Student: The surface our binder covers is a patch of helix, loops and strands on a bacterial pyridoxamine 5'-phosphate oxidase N-terminal domain-containing protein.

The target sequence is: MAKKIKKEDVLKFLKKHFIMEIATISKNKPQASVVLYYIDDNFNIYFETHKETYKSKNLLKNPSISLTIWEHSKMLVQADGTTSVVKNKKRQHEIMDKLAESASMDEGFWPPLFRTGGKKYILFKIKPNWIRALDLVEKNITSKETPFVEIKF

The 67-residue starting minibinder is: MTKLQKEIVKDSREILLKGLSKEITEKIVSDIVKESSKIKDDKEATRFLKYQFKRTFLRNGLIPFFN

A model of the two together, with the target as the first chain:
């Protein structure tokens, strides 16, 4: 008997991952990249990146973002959202600690940073407009129903 | 400290010096290493070192440059 995944299953999956693929817009062209993320209990997603990267410049001109997080045989998550910059220093530090915690789930993820860069960072918050999740566990897949769960915000 | 732990500390010091003064860097490194010495299990101490330096890098914007 197939079990339909719920909103809480999606959040649990997202909290067990820390890498996502994102798409940003440069004028009329998409730009893909990979970032480390942290997700809170309200589905807000955070990532820190160097302010001079293409993704940073793109998001500062156009805050629209799309993202995927997936694991074969588990779940595929898609989302669209809108970014904003987290400027409050205390809040930045709280989120950065959470980012470090998330990235520490994989013991082999070290060193997590290249030795270039500096204090030129931006911390983005993604507020999802919608999240869609596909259950990839084979025994839960049936030919009778679309296995997507949709979450609107 | 184990060989791996010493390498983590050495690499972390070098990263910190890219964004912080020598004085601040050595204070941070000294404090983190001191706390790690209270952890008897080597694997747990290694995880502690990796986490503490990682959060310090993020808090100081010492992050990779990927477009």
């Amino acid at each position: 008997m197939a079990k339909k995944i719920k909103k809480e299953d999606v959040l649990k999956f997202l909290k067990k991952h820390f890498i996502m693929e994102i798409a940003t817009i440069s004028k009329n062209k998409p730009q893909a990249s990979v970032v480390l993320y942290y997700i809170d209990d309200n589905f807000n997603i955070y990532f820190e990146t160097h302010k001079e990267t293409y993704k940073s410049k793109n998001l500062l001109k156009n805050p629209s973002i799309s993202l995927t997080i997936w694991e074969h045989s588990k779940m595929l998550v898609q989302a669209d959202g809108t970014t904003s910059v987290v400027k409050n220093k205390k809040r930045q530090h709280e989120i950065m600690d959470k980012l470090a915690e998330s990235a520490s789930m994989d013991e082999g993820f070290w060193p997590p940073l290249f030795r270039t860069g500096g204090k030129k960072y931006i911390l983005f918050k993604i507020k999802p407009n919608w999240i869609r999740a596909l259950d990839l566990v084979e025994k839960n897949i049936t030919s009778k129903e679309t296995p997507f769960v949709e979450i609107k915000f | 400290m184990t060989k791996l732990q010493k390498e983590i500390v050495k690499d972390s010091r070098e990263i910190l010096l890219k964004g912080l003064s020598k004085e601040i860097t050595e204070k941070i490194v000294s404090d983190i290493v001191k706390e790690s010495s209270k952890i008897k299990d080597d694997k747990e101490a290694t995880r502690f070192l990796k986490y503490q330096f990682k959060r310090t890098f993020l808090r100081n914007g010492l992050i990779p440059f990927f477009n």

Tutor: All the structures and outcomes here are predictions, with no measured affinity behind them. Changes are always in the binder, and the residues they touch belong to the target. Each candidate is built on, and compared with, the best design so far, the incumbent.

Student: Take K54Y. The binder's Lys54, in helix 3, lies against Ala100 and Trp110 and hydrogen-bonds to Ser104 and the Ala103 backbone.

Tutor: It outperforms the start in silico and becomes the incumbent. Tyr54 touches Ala100, Ala103, Ser104, Phe109 and Trp110, and hydrogen-bonds to the Phe109 backbone. A ring probably fills this largely nonpolar site better, while still offering a polar tip.

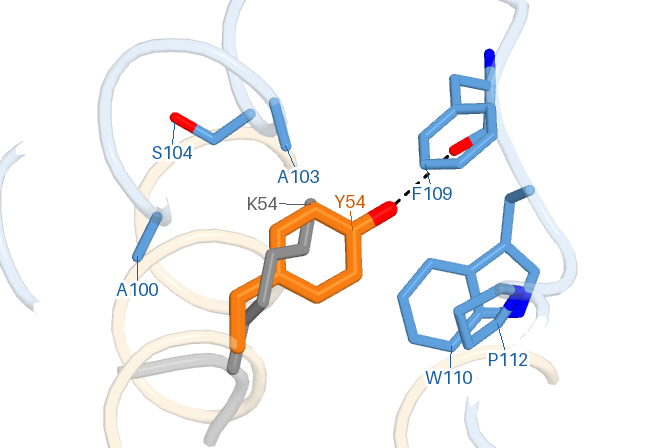
K54Y near Ala100, Phe109 and Trp110, with the old side chain gray, the new one orange and target residues blue. Throughout, dashed lines are the polar contacts of just the one model drawn; some don't hold up in repeat predictions, and the text doesn't count them.

Student: What about P64V? Pro64, in the binder's tail loop, rests on Phe114.

Tutor: The two come out about level, so the incumbent stays. Val64 touches Thr49, His50 and Thr116 and makes a backbone hydrogen bond with Phe114. Valine has the backbone NH that proline lacks, but here that brings no clear gain.

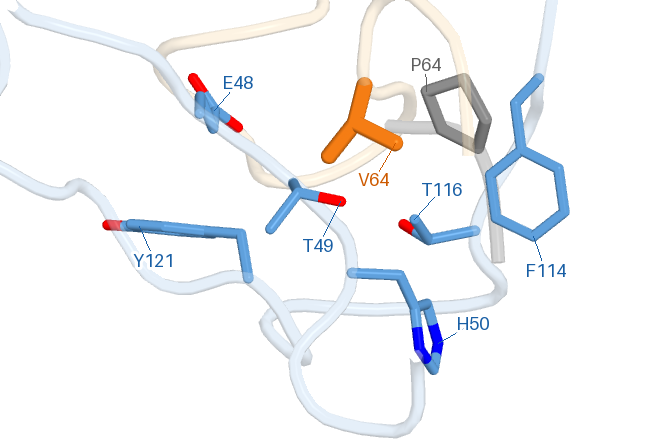
P64V near Thr49, His50 and Phe114, with the old binder laid onto the new pose.

Student: And E7K/K50M/P64V? Glu7 grazes Trp110, Lys50 touches Ser104 and Trp110 and hydrogen-bonds to the Asp106 backbone, and Pro64 sits on Phe114.

Tutor: This candidate outperforms the incumbent by a wide margin in silico, and all three changes carry forward. Lys7 still only grazes Trp110, Met50 lies against Ser104, Glu107 and Trp110, and Val64 meets Glu48, Thr49 and His50 while bonding to the Phe114 backbone. Methionine may suit the tryptophan's surroundings, but no single change can take the credit, and P64V alone is neutral.

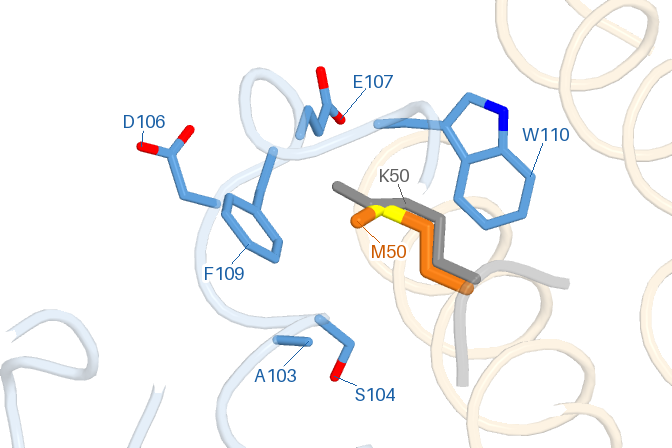
K50M beside Ser104, Glu107 and Trp110.

Student: How does L58D fare? Leu58, in helix 3, nestles against Glu48 and Met96.

Tutor: It underperforms badly in silico. Asp58 still touches Met96 but brings a negative charge close to Glu48. Repulsion and the loss of nonpolar bulk are likely causes.

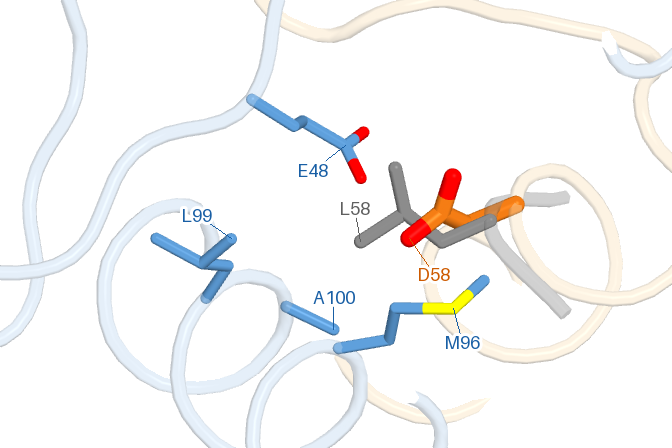
L58D near Glu48 and Met96.

Student: Consider Q52K/V64F/N67V. Gln52 has no lasting target contact, Val64 meets Glu48, Thr49, His50 and Phe114, and Asn67 touches Phe114.

Tutor: In silico, the combination underperforms. Lys52 stays clear of the target, Val67 keeps Phe114, and Phe64 additionally reaches Thr116, Lys120 and Tyr121. However, the binder's Phe65 loses its backbone bond to Glu48. The larger ring may displace the tail, though its effect isn't isolated.

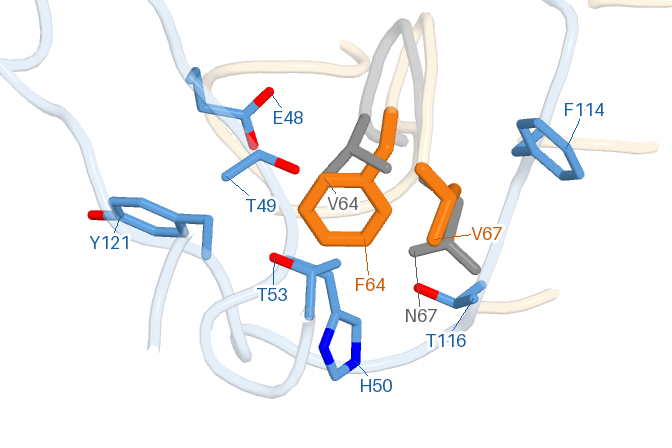
V64F and N67V near Thr49, His50, Phe114 and Tyr121.

Student: What happens with D11A? Asp11, in helix 1, touches Trp110 and hydrogen-bonds to it.

Tutor: The result is a steep underperformance in silico. Ala11 hardly reaches Trp110, and the tail loses backbone bonds to Glu48 and Thr49. The aspartate's hydrogen bond may help position the whole binder.

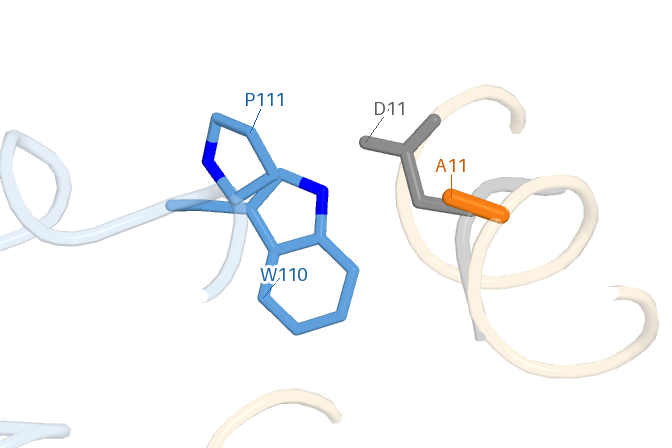
D11A beside Trp110 and Pro111.

Student: Now R47M/L62V/F66V. Arg47 touches Ser104 and Met105, and Leu62 bonds backbone to backbone with Thr116. Phe66 sits among Ile19, Val34, Val35, Leu36 and Phe109, with a backbone bond to Thr49.

Tutor: This set underperforms in silico. Met47 and Val62 only brush the target, and Val66 moves over to Leu113, Phe114 and Arg115. Vacating Phe66's hydrophobic pocket is a plausible cost, though the other changes may contribute.

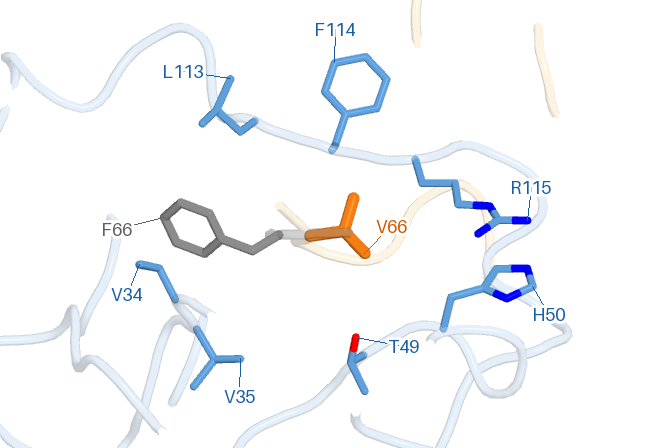
F66V with Val34, Val35, Leu113 and Phe114.

Student: And F65D? Phe65, in the tail, contacts Leu36, Ala103 and Phe109, and its backbone bonds to Glu48.

Tutor: It heavily underperforms the incumbent in silico. Asp65 turns to Thr49, His50 and Thr53, forming hydrogen bonds, and makes a salt bridge with the target's Lys55. These apparently cannot replace a ring tucked among nonpolar side chains.

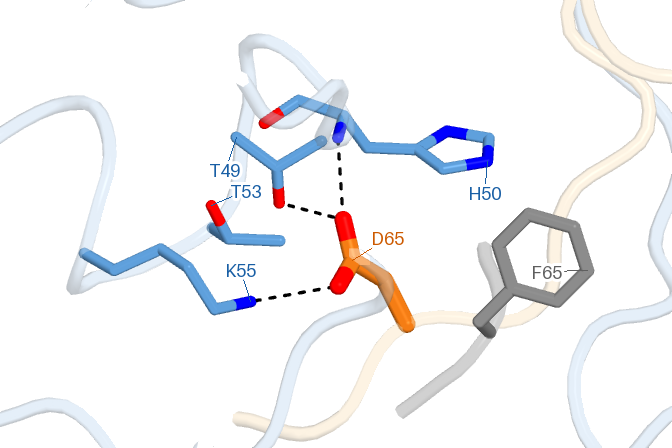
F65D near Thr49, His50, Thr53 and Lys55, with the old binder laid onto the new pose.

Student: What of F57N/R59L/F66M? Phe57 lies on Trp110 and Pro112, Arg59 touches His93 and forms a salt bridge with Asp97, and Phe66 occupies its pocket.

Tutor: Together they underperform severely in silico. No reliable placement of the binder emerges, so new contacts can't be described. Losing two rings and a salt bridge at once may be too much.

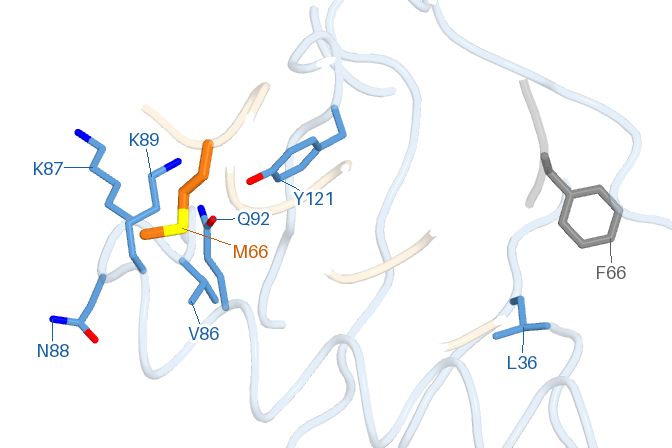
F66M near Leu36, Lys89 and Tyr121, with the variant laid onto the earlier design's pose.

Student: Take R47K. Arg47, in helix 3, rests against Ser104 and Met105.

Tutor: The candidate roughly ties with the incumbent, which stays. Lys47 keeps Ser104 but not Met105, suggesting that either long, positive side chain serves.

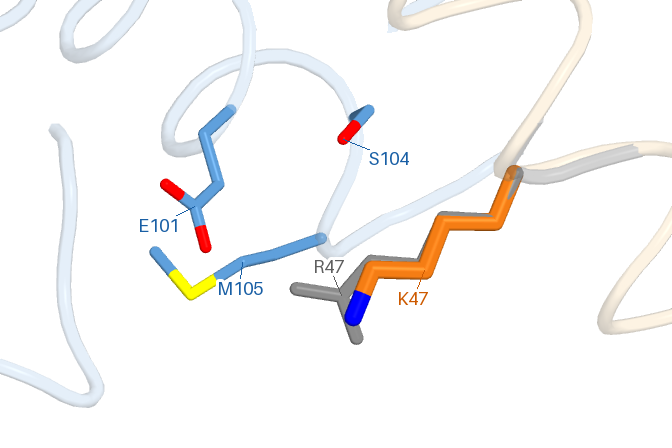
R47K near Ser104 and Met105.

Student: How about R59M? Arg59, in helix 3, touches His93 and pairs with Asp97.

Tutor: That one underperforms in silico. Met59 lies against His93, Met96 and Asp97 but cannot form the salt bridge, and the binder's Arg55 also loses contact with Asp97. This acidic spot seems to prefer a positive partner.

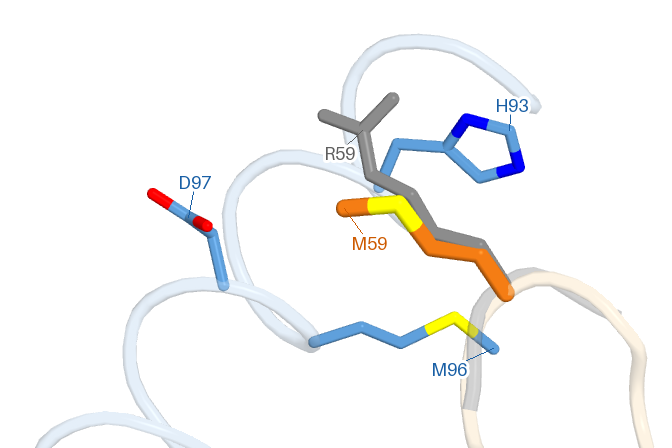
R59M beside His93, Met96 and Asp97.

Student: And I15Q? Ile15, in helix 1, leans on Pro112 and Arg115.

Tutor: In silico it underperforms by a long way. Gln15 touches Phe114 and hydrogen-bonds to the Arg115 backbone, while the tail loses backbone bonds to Phe114 and Thr116. Isoleucine's nonpolar bulk may hold this target loop where the tail can pair with it.

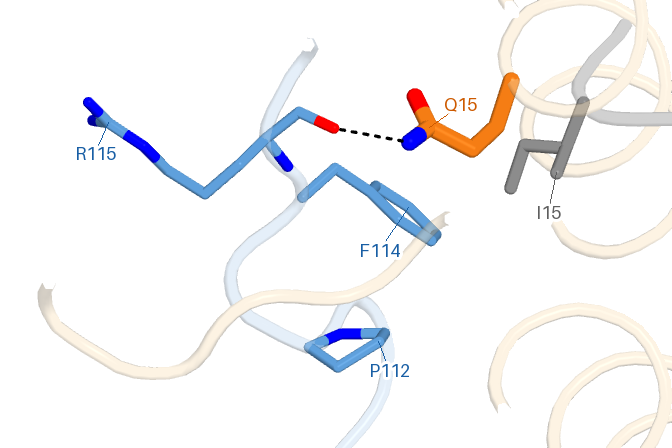
I15Q near Pro112, Phe114 and Arg115.

Student: What does N67F do? Asn67, at the binder's C-terminus, touches Phe114.

Tutor: Performance is essentially unchanged, and the incumbent stands. Phe67 keeps Phe114, reaches His50 and Thr53, and bonds through its backbone to the target's Lys55. Contacts at a chain end, which is often mobile, may count for little.

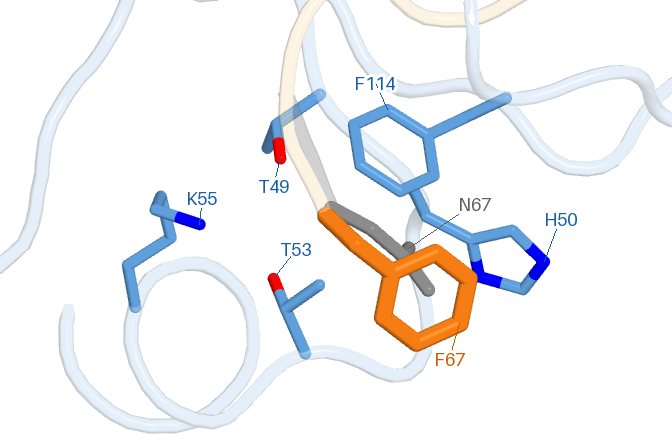
N67F near His50, Thr53, Lys55 and Phe114.

Student: Consider R47A/L58Y/R59S. Arg47 meets Ser104 and Met105, Leu58 meets Glu48 and Met96, and Arg59 meets His93 and Asp97.

Tutor: The trio underperforms sharply in silico. Ala47 just skims Ser104, Tyr58 adds Ala100 to leucine's partners, and Ser59 has no stable contact. The lost salt bridge probably contributes, as with R59M, but the effects can't be separated.

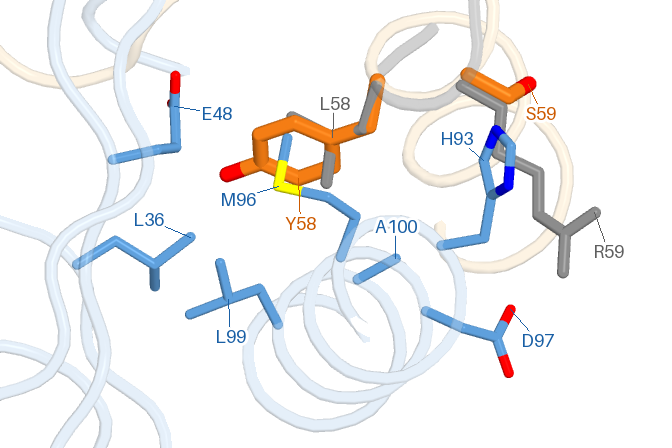
L58Y and R59S near Glu48, Met96, Asp97 and Ala100.

Student: Now D11L/R55Y/L62Y. Asp11 hydrogen-bonds to Trp110, the binder's Arg55 forms a salt bridge with Asp97, and Leu62 bonds to the Thr116 backbone.

Tutor: This candidate greatly underperforms in silico, and its position on the target is too uncertain to read contacts from. Losing Asp11 could be enough, given D11A, but the other changes may also hurt.

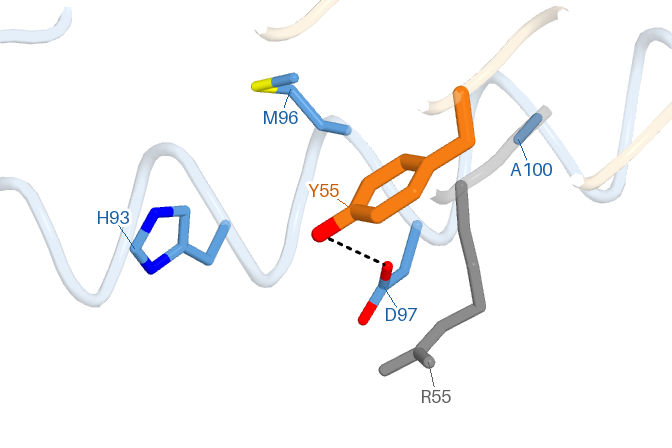
R55Y near His93, Met96, Asp97 and Ala100.

Student: What about S36A? The binder's Ser36, in helix 2, makes no persistent target contact.

Tutor: It performs on a par with the incumbent and isn't adopted. Ala36 is also away from the interface, which probably explains the tie.

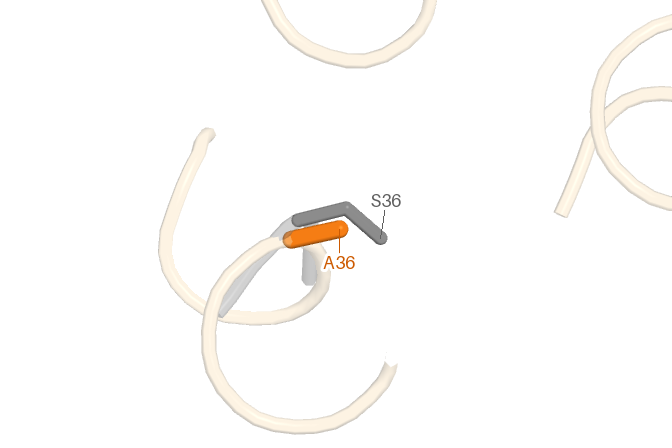
S36A, with no target residue close enough to be drawn.

Student: And L58S/R59H/V64I? Leu58 touches Glu48 and Met96, Arg59 touches His93 and Asp97, and Val64 meets Glu48, Thr49, His50 and Phe114.

Tutor: The underperformance in silico is large. Ser58 keeps only Met96, His59 trades the Asp97 salt bridge for a hydrogen bond, and Ile64 reaches Tyr121 but loses the Phe114 backbone bond. Any of these losses could matter.

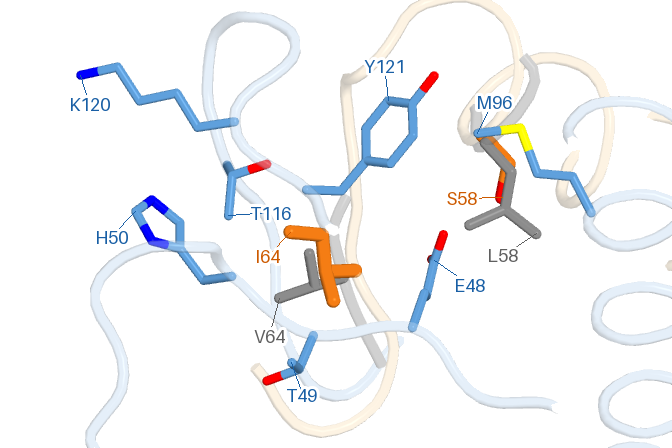
V64I and L58S near Glu48, His50, Met96 and Tyr121.

Student: How does N67R fare, again replacing the asparagine beside Phe114?

Tutor: It finishes about even, leaving the incumbent in place. Arg67 touches His50 and Phe114, with a backbone bond to the target's Lys55. Since phenylalanine also ties, this position appears permissive.

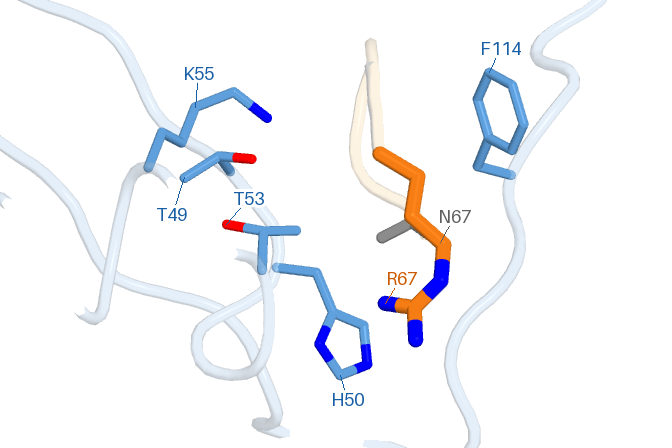
N67R near His50, Lys55 and Phe114.

Student: Take I8Y/L62N/F65R. Ile8 rests on Trp110, Leu62 bonds to the Thr116 backbone, and Phe65 lies among Leu36, Ala103 and Phe109.

Tutor: The incumbent holds, as this set underperforms markedly in silico. Tyr8 keeps Trp110 and hydrogen-bonds to the Glu107 backbone, Asn62 shifts to Phe114, and Arg65 merely brushes Leu113. As with F65D, a charged residue leaves the nonpolar site, a likely cause though not isolated here.

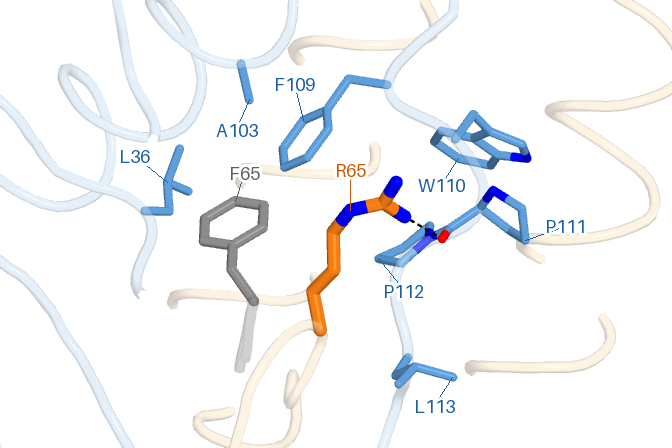
F65R with Leu36, Ala103, Phe109 and Leu113.

Student: So which design is best overall?

Tutor: The one carrying E7K/K50M/K54Y/P64V, which far outperforms the start in silico and has a confidently predicted interface.

Its sequence is: MTKLQKKIVKDSREILLKGLSKEITEKIVSDIVKESSKIKDDKEATRFLMYQFYRTFLRNGLIVFFN

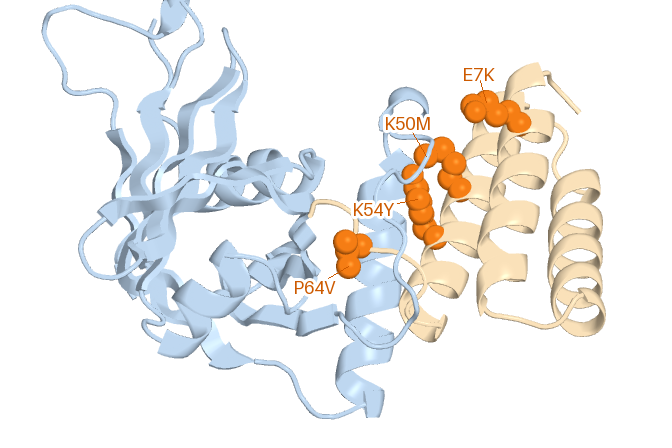
The whole final complex, with the target pale blue, the binder pale orange and side chains that differ from the start as orange spheres.

Student: What does this target want from a binder?

Tutor: The predictions favor close coverage of its loop around Trp110: tyrosine at binder position 54, aspartate at 11 for the hydrogen bond, and isoleucine at 15 against Pro112. Met50 and Phe57 fit there too, though neither is tested alone. Along the target's helix, they favor leucine at 58 beside Met96 and arginine at 59 opposite Asp97. In the tail, they favor phenylalanine at 65 and probably 66 to fill the hydrophobic pocket by Leu36 and Phe109, with Val64 pairing with the Phe114 backbone.

Positions 36 and 67 look tolerant, and 47 accepts lysine. The predictions argue against an acid at 58 near Glu48, a charge at 65, a polar residue at 15, and giving up Asp11's hydrogen bond or Arg59's salt bridge.